# Reshaping a helical minibinder against a bacterial pyrophosphokinase

The starting design is a 79-residue, three-helix binder that lays its third helix across the target, a gammaproteobacterial 2-amino-4-hydroxy-6-hydroxymethyldihydropteridine pyrophosphokinase.

Target sequence: MTRVYVSIGSNIEPDYHVRAAVRALRERFGELVVSPVYRNPAVGFDGNDFYNLAVGFDTDLEPEALADWFRELEAKYGRRRGEGKFAARTLDLDLLTWDQAVIDRPGLRLPRDEILRYAFVLKPLADIAGDEHHPELHRSYRDLWADFQGEHEGMTRLELTP

Starting binder: MSEEDSRSMRELLEEAREIAEAVYEERGGEYSREFKEEVLRRGLERAKEYGISAASQQKLQVEFREVLRELREELRRRR

Backbone model:
Amino acid sequence: MTRVYVSIGSNIEPDYHVRAAVRALRERFGELVVSPVYRNPAVGFDGNDFYNLAVGFDTDLEPEALADWFRELEAKYGRRRGEGKFAARTLDLDLLTWDQAVIDRPGLRLPRDEILRYAFVLKPLADIAGDEHHPELHRSYRDLWADFQGEHEGMTRLELTP
Amino acid sequence: MSEEDSRSMRELLEEAREIAEAVYEERGGEYSREFKEEVLRRGLERAKEYGISAASQQKLQVEFREVLRELREELRRRR
Repeated sequence: MTRVYVSIGSNIEPDYHVRAAVRALRERFGELVVSPVYRNPAVGFDGNDFYNLAVGFDTDLEPEALADWFRELEAKYGRRRGEGKFAARTLDLDLLTWDQAVIDRPGLRLPRDEILRYAFVLKPLADIAGDEHHPELHRSYRDLWADFQGEHEGMTRLELTP
Repeated sequence: MSEEDSRSMRELLEEAREIAEAVYEERGGEYSREFKEEVLRRGLERAKEYGISAASQQKLQVEFREVLRELREELRRRR
């Protein structure tokens, strides 16, 4: 069994889809650690605000199998892709870490750079894994959040418990 | 984010300053909420031309806001 952390985002019926994603993960993987849900503004675009959270659980799946499972879940709840690459997606799940693995191969990079770049990834992860260390930087997520200087204007914590 | 999205995102962000400056001049030198929203809208349209997926939209918004912040700092120094 390996501890993994996953980022979840949605901006189309986000309350419904976040709840659906957490339910599906719980049914598949058992016990989850679920972060607070955050709302982030959708500025300059016609759309709903984004909801973001992180989830942790133990699994015997390898990273590629997890990614495949996430794509299947996204397809189940998402609009079908239109022609081209930019079809809207109702649910987005990304594997952030797989234990302390550092992986860099075609189609798979762990830990994800997004952890260090985006408040909407780092803050929820720090909430549930604050004492754990980033596999490459060897700093706790709590300390990474304390030092975070990136943009996070408008991010608010919701009282949603999915 | 796919490797293709990451590469296309970097290329788009190299253009982001030009997008912001163009909108700034079109709006008469106004640094407002409406200015920033228009820059983001154009950035998202350009992203579609690059083939950047909709899944990268939230990240793109953050990256463009960083560009806008940098532009504001530079405009203050120009005065």

On helix 3, binder Gln57 and Gln58 rest on target Phe50, Lys59 and Glu63 flank target Tyr118, and Arg65, Glu66 and Arg69 gather around target Glu151. Helices 1 and 2 reach the target's loops. Every structure and binding verdict here comes from computational prediction, not measurement. Each mutant is built on and compared with the current lead, initially this design.

## Gln57→Met/Arg65→Phe/Glu66→Trp

Binder Gln57 lies against target Phe45 and Phe50, while Arg65 forms a salt bridge with target Glu151 and Glu66 hydrogen-bonds to its backbone. These replacements may leave the binder about as potent as before, by prediction, and are not kept. Met57 retains only Phe45, Phe65 leans on Glu151, and Trp66 reaches target Arg117 and Gly150. New packing perhaps just offsets the lost polar bonds.

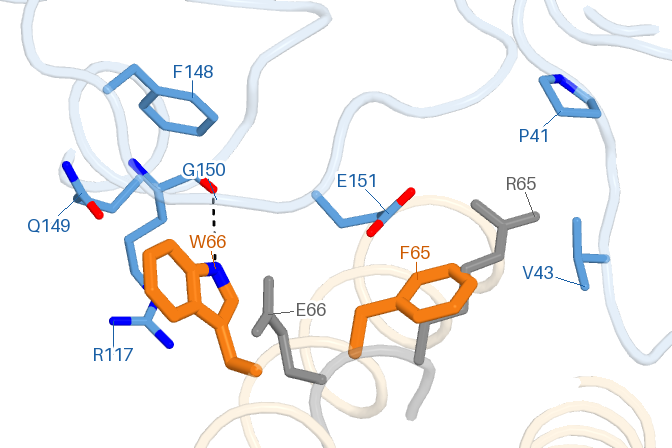
Glu66→Trp and Arg65→Phe near target Val43, Arg117 and Glu151, with old side chains gray, new ones orange and target residues blue. In every panel, a dashed line is a polar contact in that particular model; the discussion ignores those that don't recur across predictions.

## Ala54→Glu/Glu66→Trp

Binder Ala54 touches target Ala88, and Glu66 bonds to the backbone of target Glu151. Here is what the pair does in the model: it lowers affinity, so the lead stands. Glu54 stays on Ala88, but Trp66 only grazes its neighbors, and binder Leu44 and Gln57 leave target Phe45. The binder may simply sit less snugly.

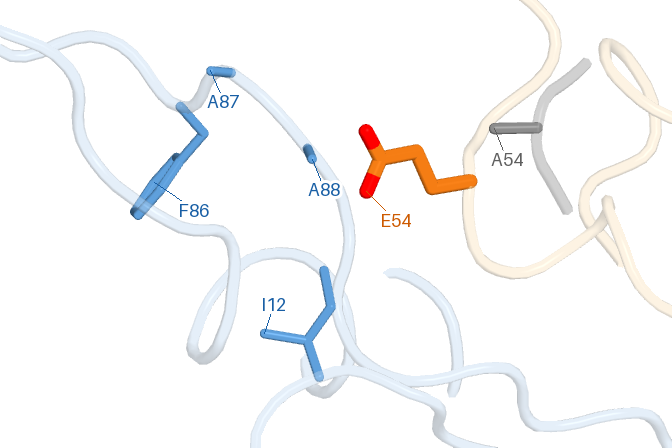
Ala54→Glu beside target Ile12, Phe86 and Ala88.

## Ala54→Glu/Lys59→Tyr/Arg65→Phe

Binder Ala54 meets target Ala88, while Lys59 and Arg65 pair with target Glu114 and Glu151, respectively. The predicted binding call is a gain, and this mutant becomes the current lead. Tyr59 hydrogen-bonds to target Asp92 and nestles against Glu114, Tyr118 and Phe120. Phe65 settles on target Val43, and Glu54 makes only glancing contact. Aromatic packing plausibly outweighs the lost salt bridges, though this mutant cannot apportion the credit.

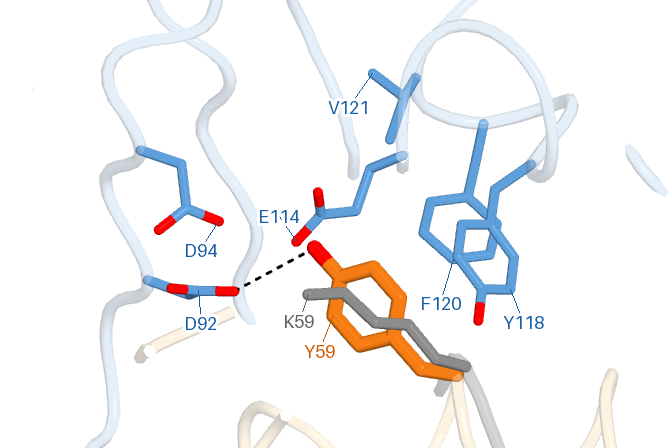
Lys59→Tyr among target Asp92, Glu114, Tyr118 and Phe120.

## Tyr59→Ile

Binder Tyr59 spans target Asp92, Glu114, Tyr118 and Phe120. Our model suggests that isoleucine hinders recognition, and tyrosine stays. Ile59 touches only Tyr118. A short, branched side chain apparently cannot fill the site, and it has no hydroxyl to offer Asp92.

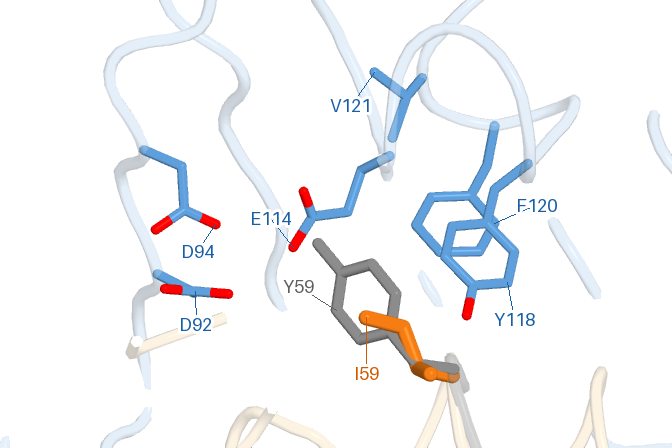
Tyr59→Ile near target Asp92, Tyr118 and Phe120.

## Ser56→Asp

Binder Ser56 just brushes target Arg89. Aspartate is predicted to be unfavorable for binding and is dropped. It forms a salt bridge with Arg89 but also sits close to target Asp92. Repulsion between the carboxylates probably costs more than the new pair returns.

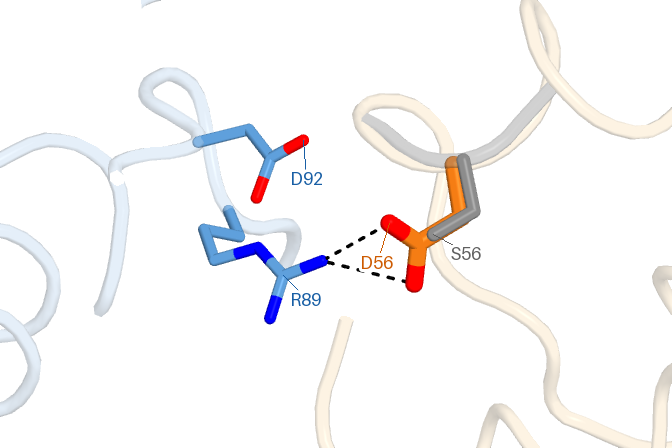
Ser56→Asp with target Arg89 and Asp92.

## Tyr59→Lys

This replacement restores the original residue where binder Tyr59 bonds to target Asp92 and meets Tyr118 and Phe120. It is predicted to render the binder far less potent than the current lead, which is retained. Lys59 pairs with target Asp94 and Glu114 and still touches both rings, but lacks the Asp92 bond. Since isoleucine also falls short, the site seems to favor a rigid ring with a polar tip over either charge or hydrophobicity alone.

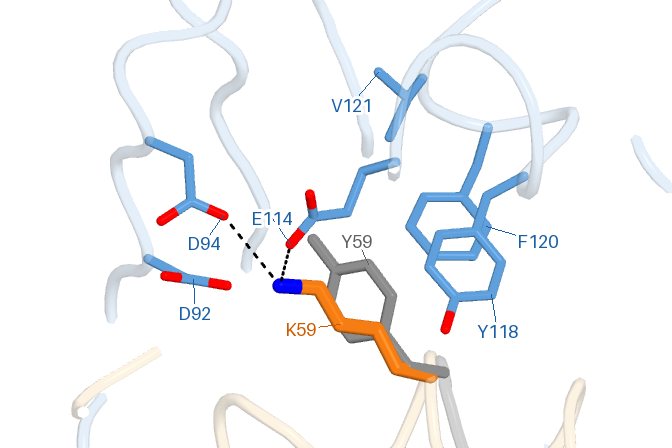
Tyr59→Lys near target Asp92, Asp94 and Glu114.

## Glu54→Leu

Binder Glu54 skims target Asn11, Ile12, Phe50 and Ala88. Leucine keeps computed affinity essentially unchanged, so glutamate remains. Leu54 rests on Ala88, as the original alanine did. Such tolerance suggests that this position contributes little.

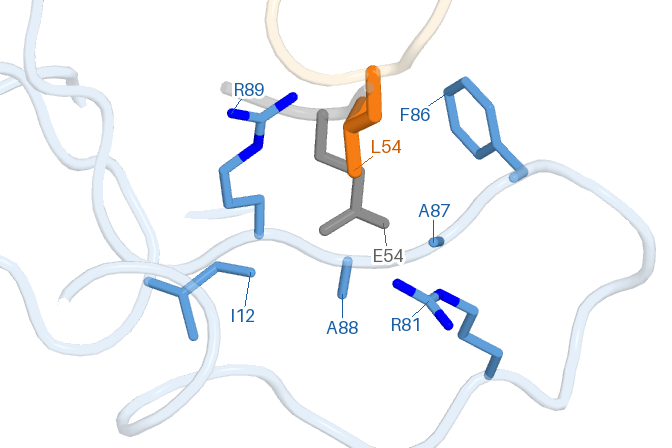
Glu54→Leu near target Ile12, Phe86 and Ala88.

## Glu3→Gln/Glu37→Ile/Glu63→Gln

In the current lead, binder Glu3 pairs with target Arg112, Glu37 grazes target Gly44, and Glu63 pairs with target Arg117 while hydrogen-bonding to Tyr118. The modelled binding call is a large loss, and the set is discarded. Gln3 bonds to the backbone of target Gly107, Ile37 remains peripheral, and Gln63 hydrogen-bonds to Arg117 and Tyr118. Neutral amides cannot sustain the salt bridges, which is the likely cost, although no replacement is isolated here.

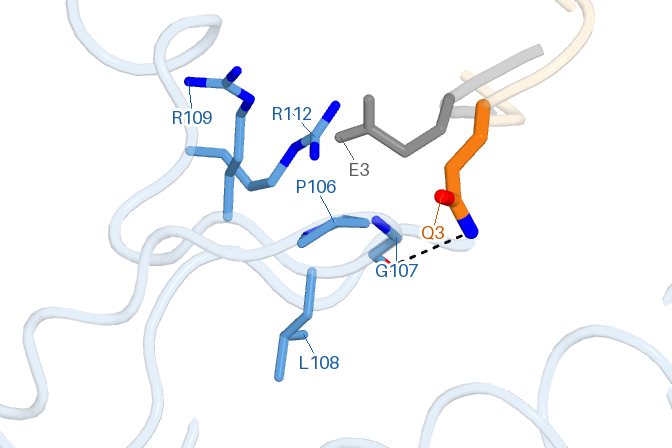
Glu3→Gln near target Gly107, Arg109 and Arg112.

## Gln58→Ile

Binder Gln58 lies against target Phe50 and Phe120 and hydrogen-bonds to Asn52. The model suggests that isoleucine impairs recognition, so glutamine is kept. Ile58 preserves the ring contacts and touches target Asn40, but its side chain cannot hydrogen-bond. Despite its aromatic walls, this pocket appears to want a polar group.

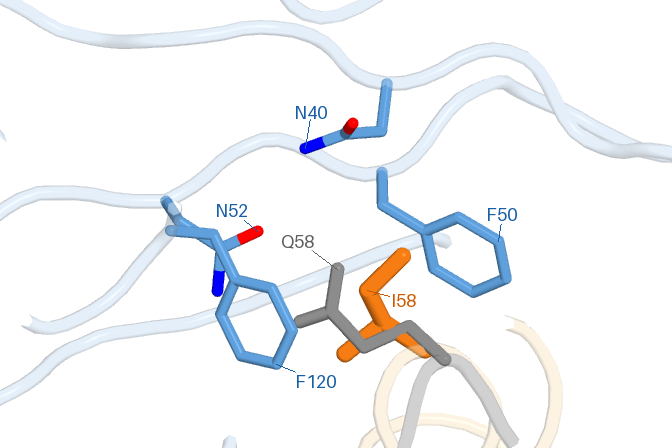
Gln58→Ile among target Asn40, Phe50, Asn52 and Phe120.

## Val62→Ala/Glu66→Trp

Binder Val62 sits on target Tyr118, and Glu66 now hardly reaches target Arg117. Together the replacements are predicted to favor binding, giving a new lead. Ala62 keeps Tyr118, while Trp66 bonds to the Arg117 backbone and spreads over that residue and target Phe148, Gln149 and Gly150. Binder Glu3 loses its salt bridge. Trp66 brought no net gain in earlier combinations, so the smaller residue one turn away may help it settle, though other positions differ too.

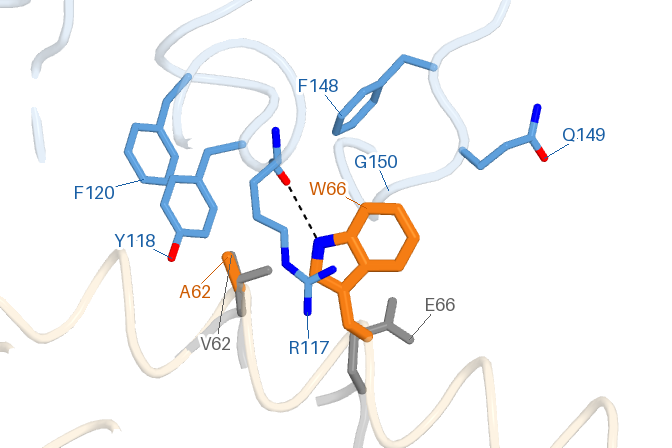
Glu66→Trp and Val62→Ala near target Arg117, Tyr118 and Phe148.

## Gln57→Trp/Glu63→Met

Binder Gln57 touches target Phe50, and Glu63 holds target Arg117 and Tyr118. The pair is expected to make the binder far less potent and is not adopted. Trp57 lies on target Phe45 instead, Met63 scarcely reaches Tyr118, and binder Trp66 loses its packing against Arg117 and Phe148. Removing the carboxylate plausibly loosens this whole corner, but Trp57 may share the blame.

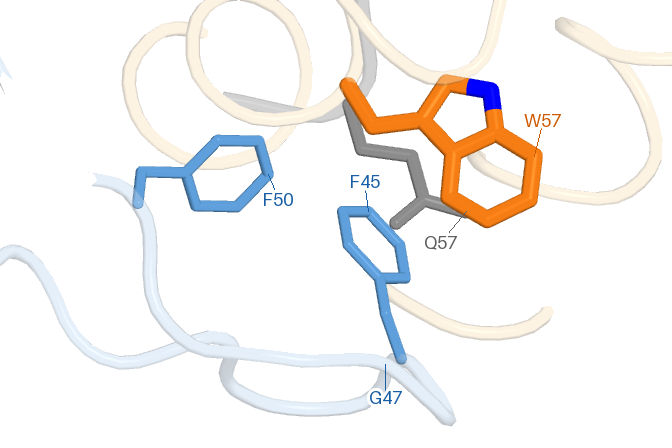
Gln57→Trp near target Phe45 and Phe50.

## Ser6→Arg/Leu44→Val

Binder Ser6, on helix 1, has no lasting target contact, and Leu44, on helix 2, rests on target Phe45. In the model these replacements raise affinity, and both pass into the lead. Arg6 forms salt bridges with target Asp94 and Glu114, despite nearby Arg112, while Val44 keeps Phe45. The new charge pairing is the likelier contributor, though the two are not separated.

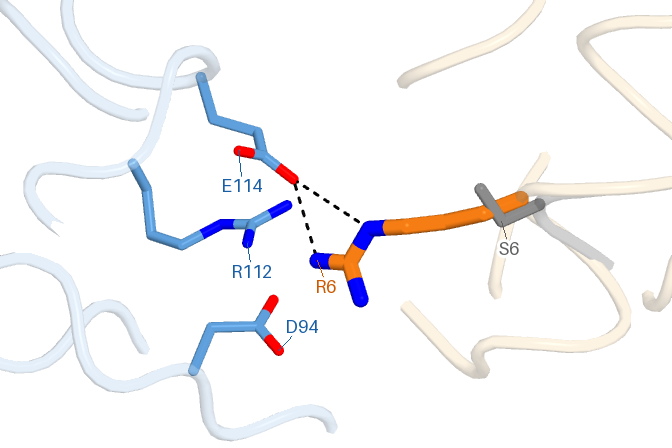
Ser6→Arg with target Asp94, Arg112 and Glu114.

## Leu40→Phe/Arg41→Glu/Gln58→Leu

Binder Leu40 contacts target Val43, Arg41 brushes target Gly44, and Gln58 now hydrogen-bonds to target Asn40 and Asn52. The computed binding call is a loss, leaving the lead unchanged. Phe40 stays on Val43 and Glu41 meets Gly44. Leu58 fits against the pocket without hydrogen bonds, and binder Tyr59 loses its bond to target Asp92. This echoes Ile58, although the helix 2 replacements could also matter.

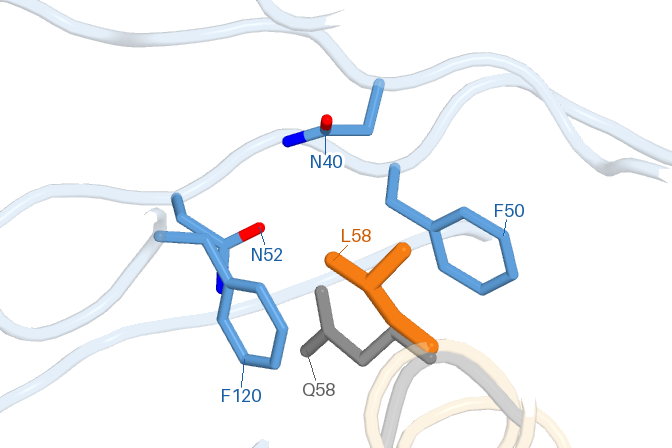
Gln58→Leu among target Asn40, Phe50, Asn52 and Phe120.

## Leu60→Val

Binder Leu60 lies on helix 3 without a persistent target contact. Our model suggests that valine enhances recognition, and it joins the lead. Val60 makes no regular contact either, and binder Gln58 gives up its bond to target Asn52. The contacts do not explain this gain.

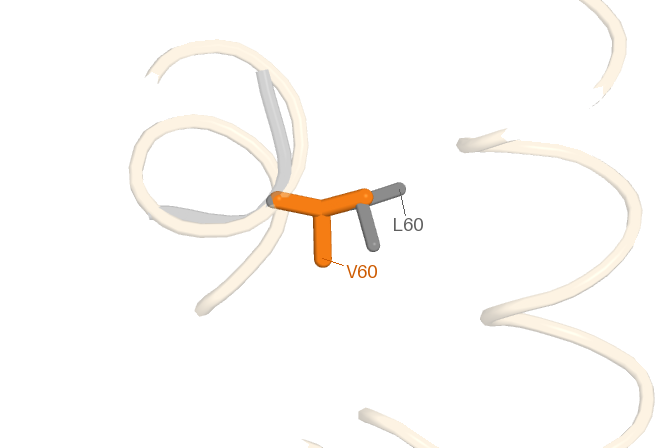
Leu60→Val, with no target residue near enough to draw.

## Gln61→Lys/Glu63→Lys

Binder Gln61 hydrogen-bonds to the backbone of target Pro41 and Val43, and Glu63 engages target Arg117 and Tyr118. The double replacement is predicted to be strongly unfavorable for binding and is set aside. The mutant yields no reliable bound arrangement, so its contacts are unknown. Losing the amide's backbone bonds and bringing a positive charge toward Arg117 could both contribute.

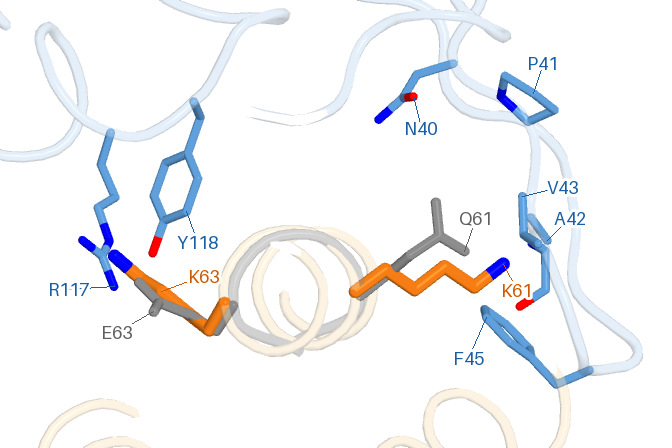
Gln61→Lys and Glu63→Lys, overlaid on the earlier design's pose, near target Pro41, Val43, Arg117 and Tyr118.

## Glu63→Arg

Here binder Glu63, the partner of target Arg117 and Tyr118, changes alone. Arginine is predicted to render the binder much less potent, so glutamate stays. Arg63 still touches both residues, but like charges replace the salt bridge, the Tyr118 hydrogen bond disappears, and binder Trp66 no longer rests on Arg117. Every mutant lacking this carboxylate has suffered heavily, which argues that the negative charge matters.

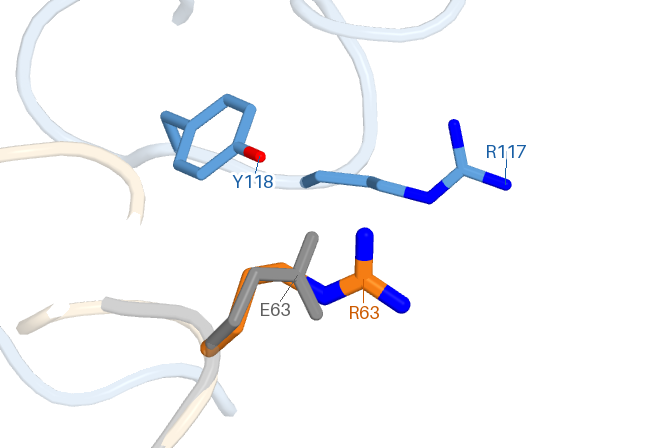
Glu63→Arg facing target Arg117 and Tyr118.

## Arg6→Ser/Trp66→Glu

Binder Arg6 bridges target Asp94 and Glu114, and Trp66 covers target Arg117 and Phe148 through Gly150. Reverting both lowers modelled affinity, and the lead holds. Neither Ser6 nor Glu66 keeps a stable contact, and binder Arg69 loses its bond to target Gln149. At least one of the larger side chains seems to earn its place, but their shares are unresolved.

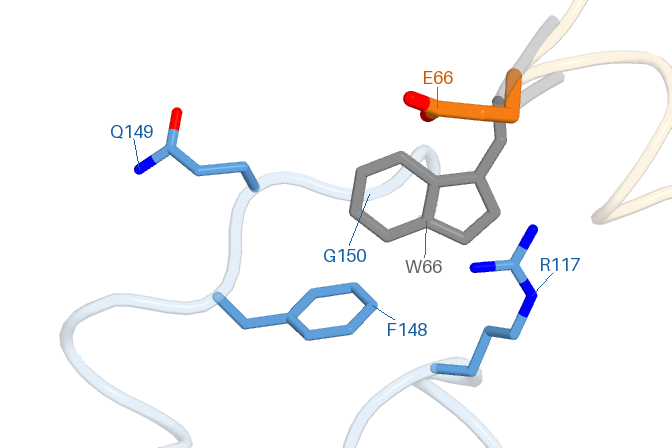
Trp66→Glu near target Arg117, Phe148, Gln149 and Gly150.

## Met1→Trp

Binder Met1 hydrogen-bonds through its backbone to target Asp92 and Asp94. The predicted binding call for tryptophan is essentially no change, and methionine remains. Trp1 keeps those bonds and adds one to target Glu114, while binder Arg6 loses its salt bridge to Asp94. The exchange may roughly cancel, and backbone bonds need no particular side chain.

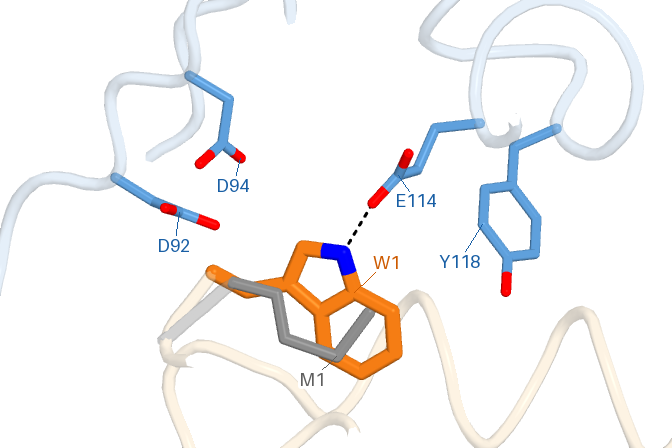
Met1→Trp near target Asp92, Asp94 and Glu114.

## The resulting design

The best design is the lead established by Leu60→Val, carrying Ser6→Arg/Leu44→Val/Ala54→Glu/Lys59→Tyr/Leu60→Val/Val62→Ala/Arg65→Phe/Glu66→Trp. It is predicted to bind far better than the start, with a confidently modelled interface.

Final binder: MSEEDRRSMRELLEEAREIAEAVYEERGGEYSREFKEEVLRRGVERAKEYGISEASQQYVQAEFFWVLRELREELRRRR

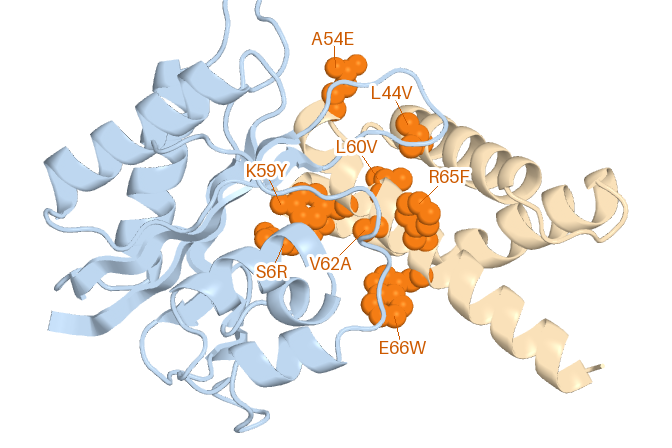
The whole final complex, with the target pale blue, the binder pale orange and side chains that differ from the start as orange spheres.

## What this target wants

The predictions favor an interface carried by helix 3. Single replacements give the firmest support to three binder positions: glutamine at 58, offering an amide to target Asn40 or Asn52; tyrosine at 59, packing against target Tyr118 and Phe120 while bonding to Asp92; and glutamate at 63, holding target Arg117 and Tyr118.

Evidence from combinations favors binder Trp66 against the target's Phe148 loop, accompanied by a small Ala62, along with Phe65 on target Val43 and Arg6 reaching target Asp94 and Glu114. Binder Gln61 appears worth keeping for its bonds to the target backbone. Val60 is preferred for reasons the contacts leave open, and positions 1 and 54 look tolerant.

The predictions argue against aliphatic residues at binder position 58, isoleucine or lysine at 59, a neutral or positive residue at 63, and aspartate at 56, beside target Asp92. A new salt bridge alone does not ensure better predicted binding, so each charge should be weighed against all its neighbors and the contacts it displaces.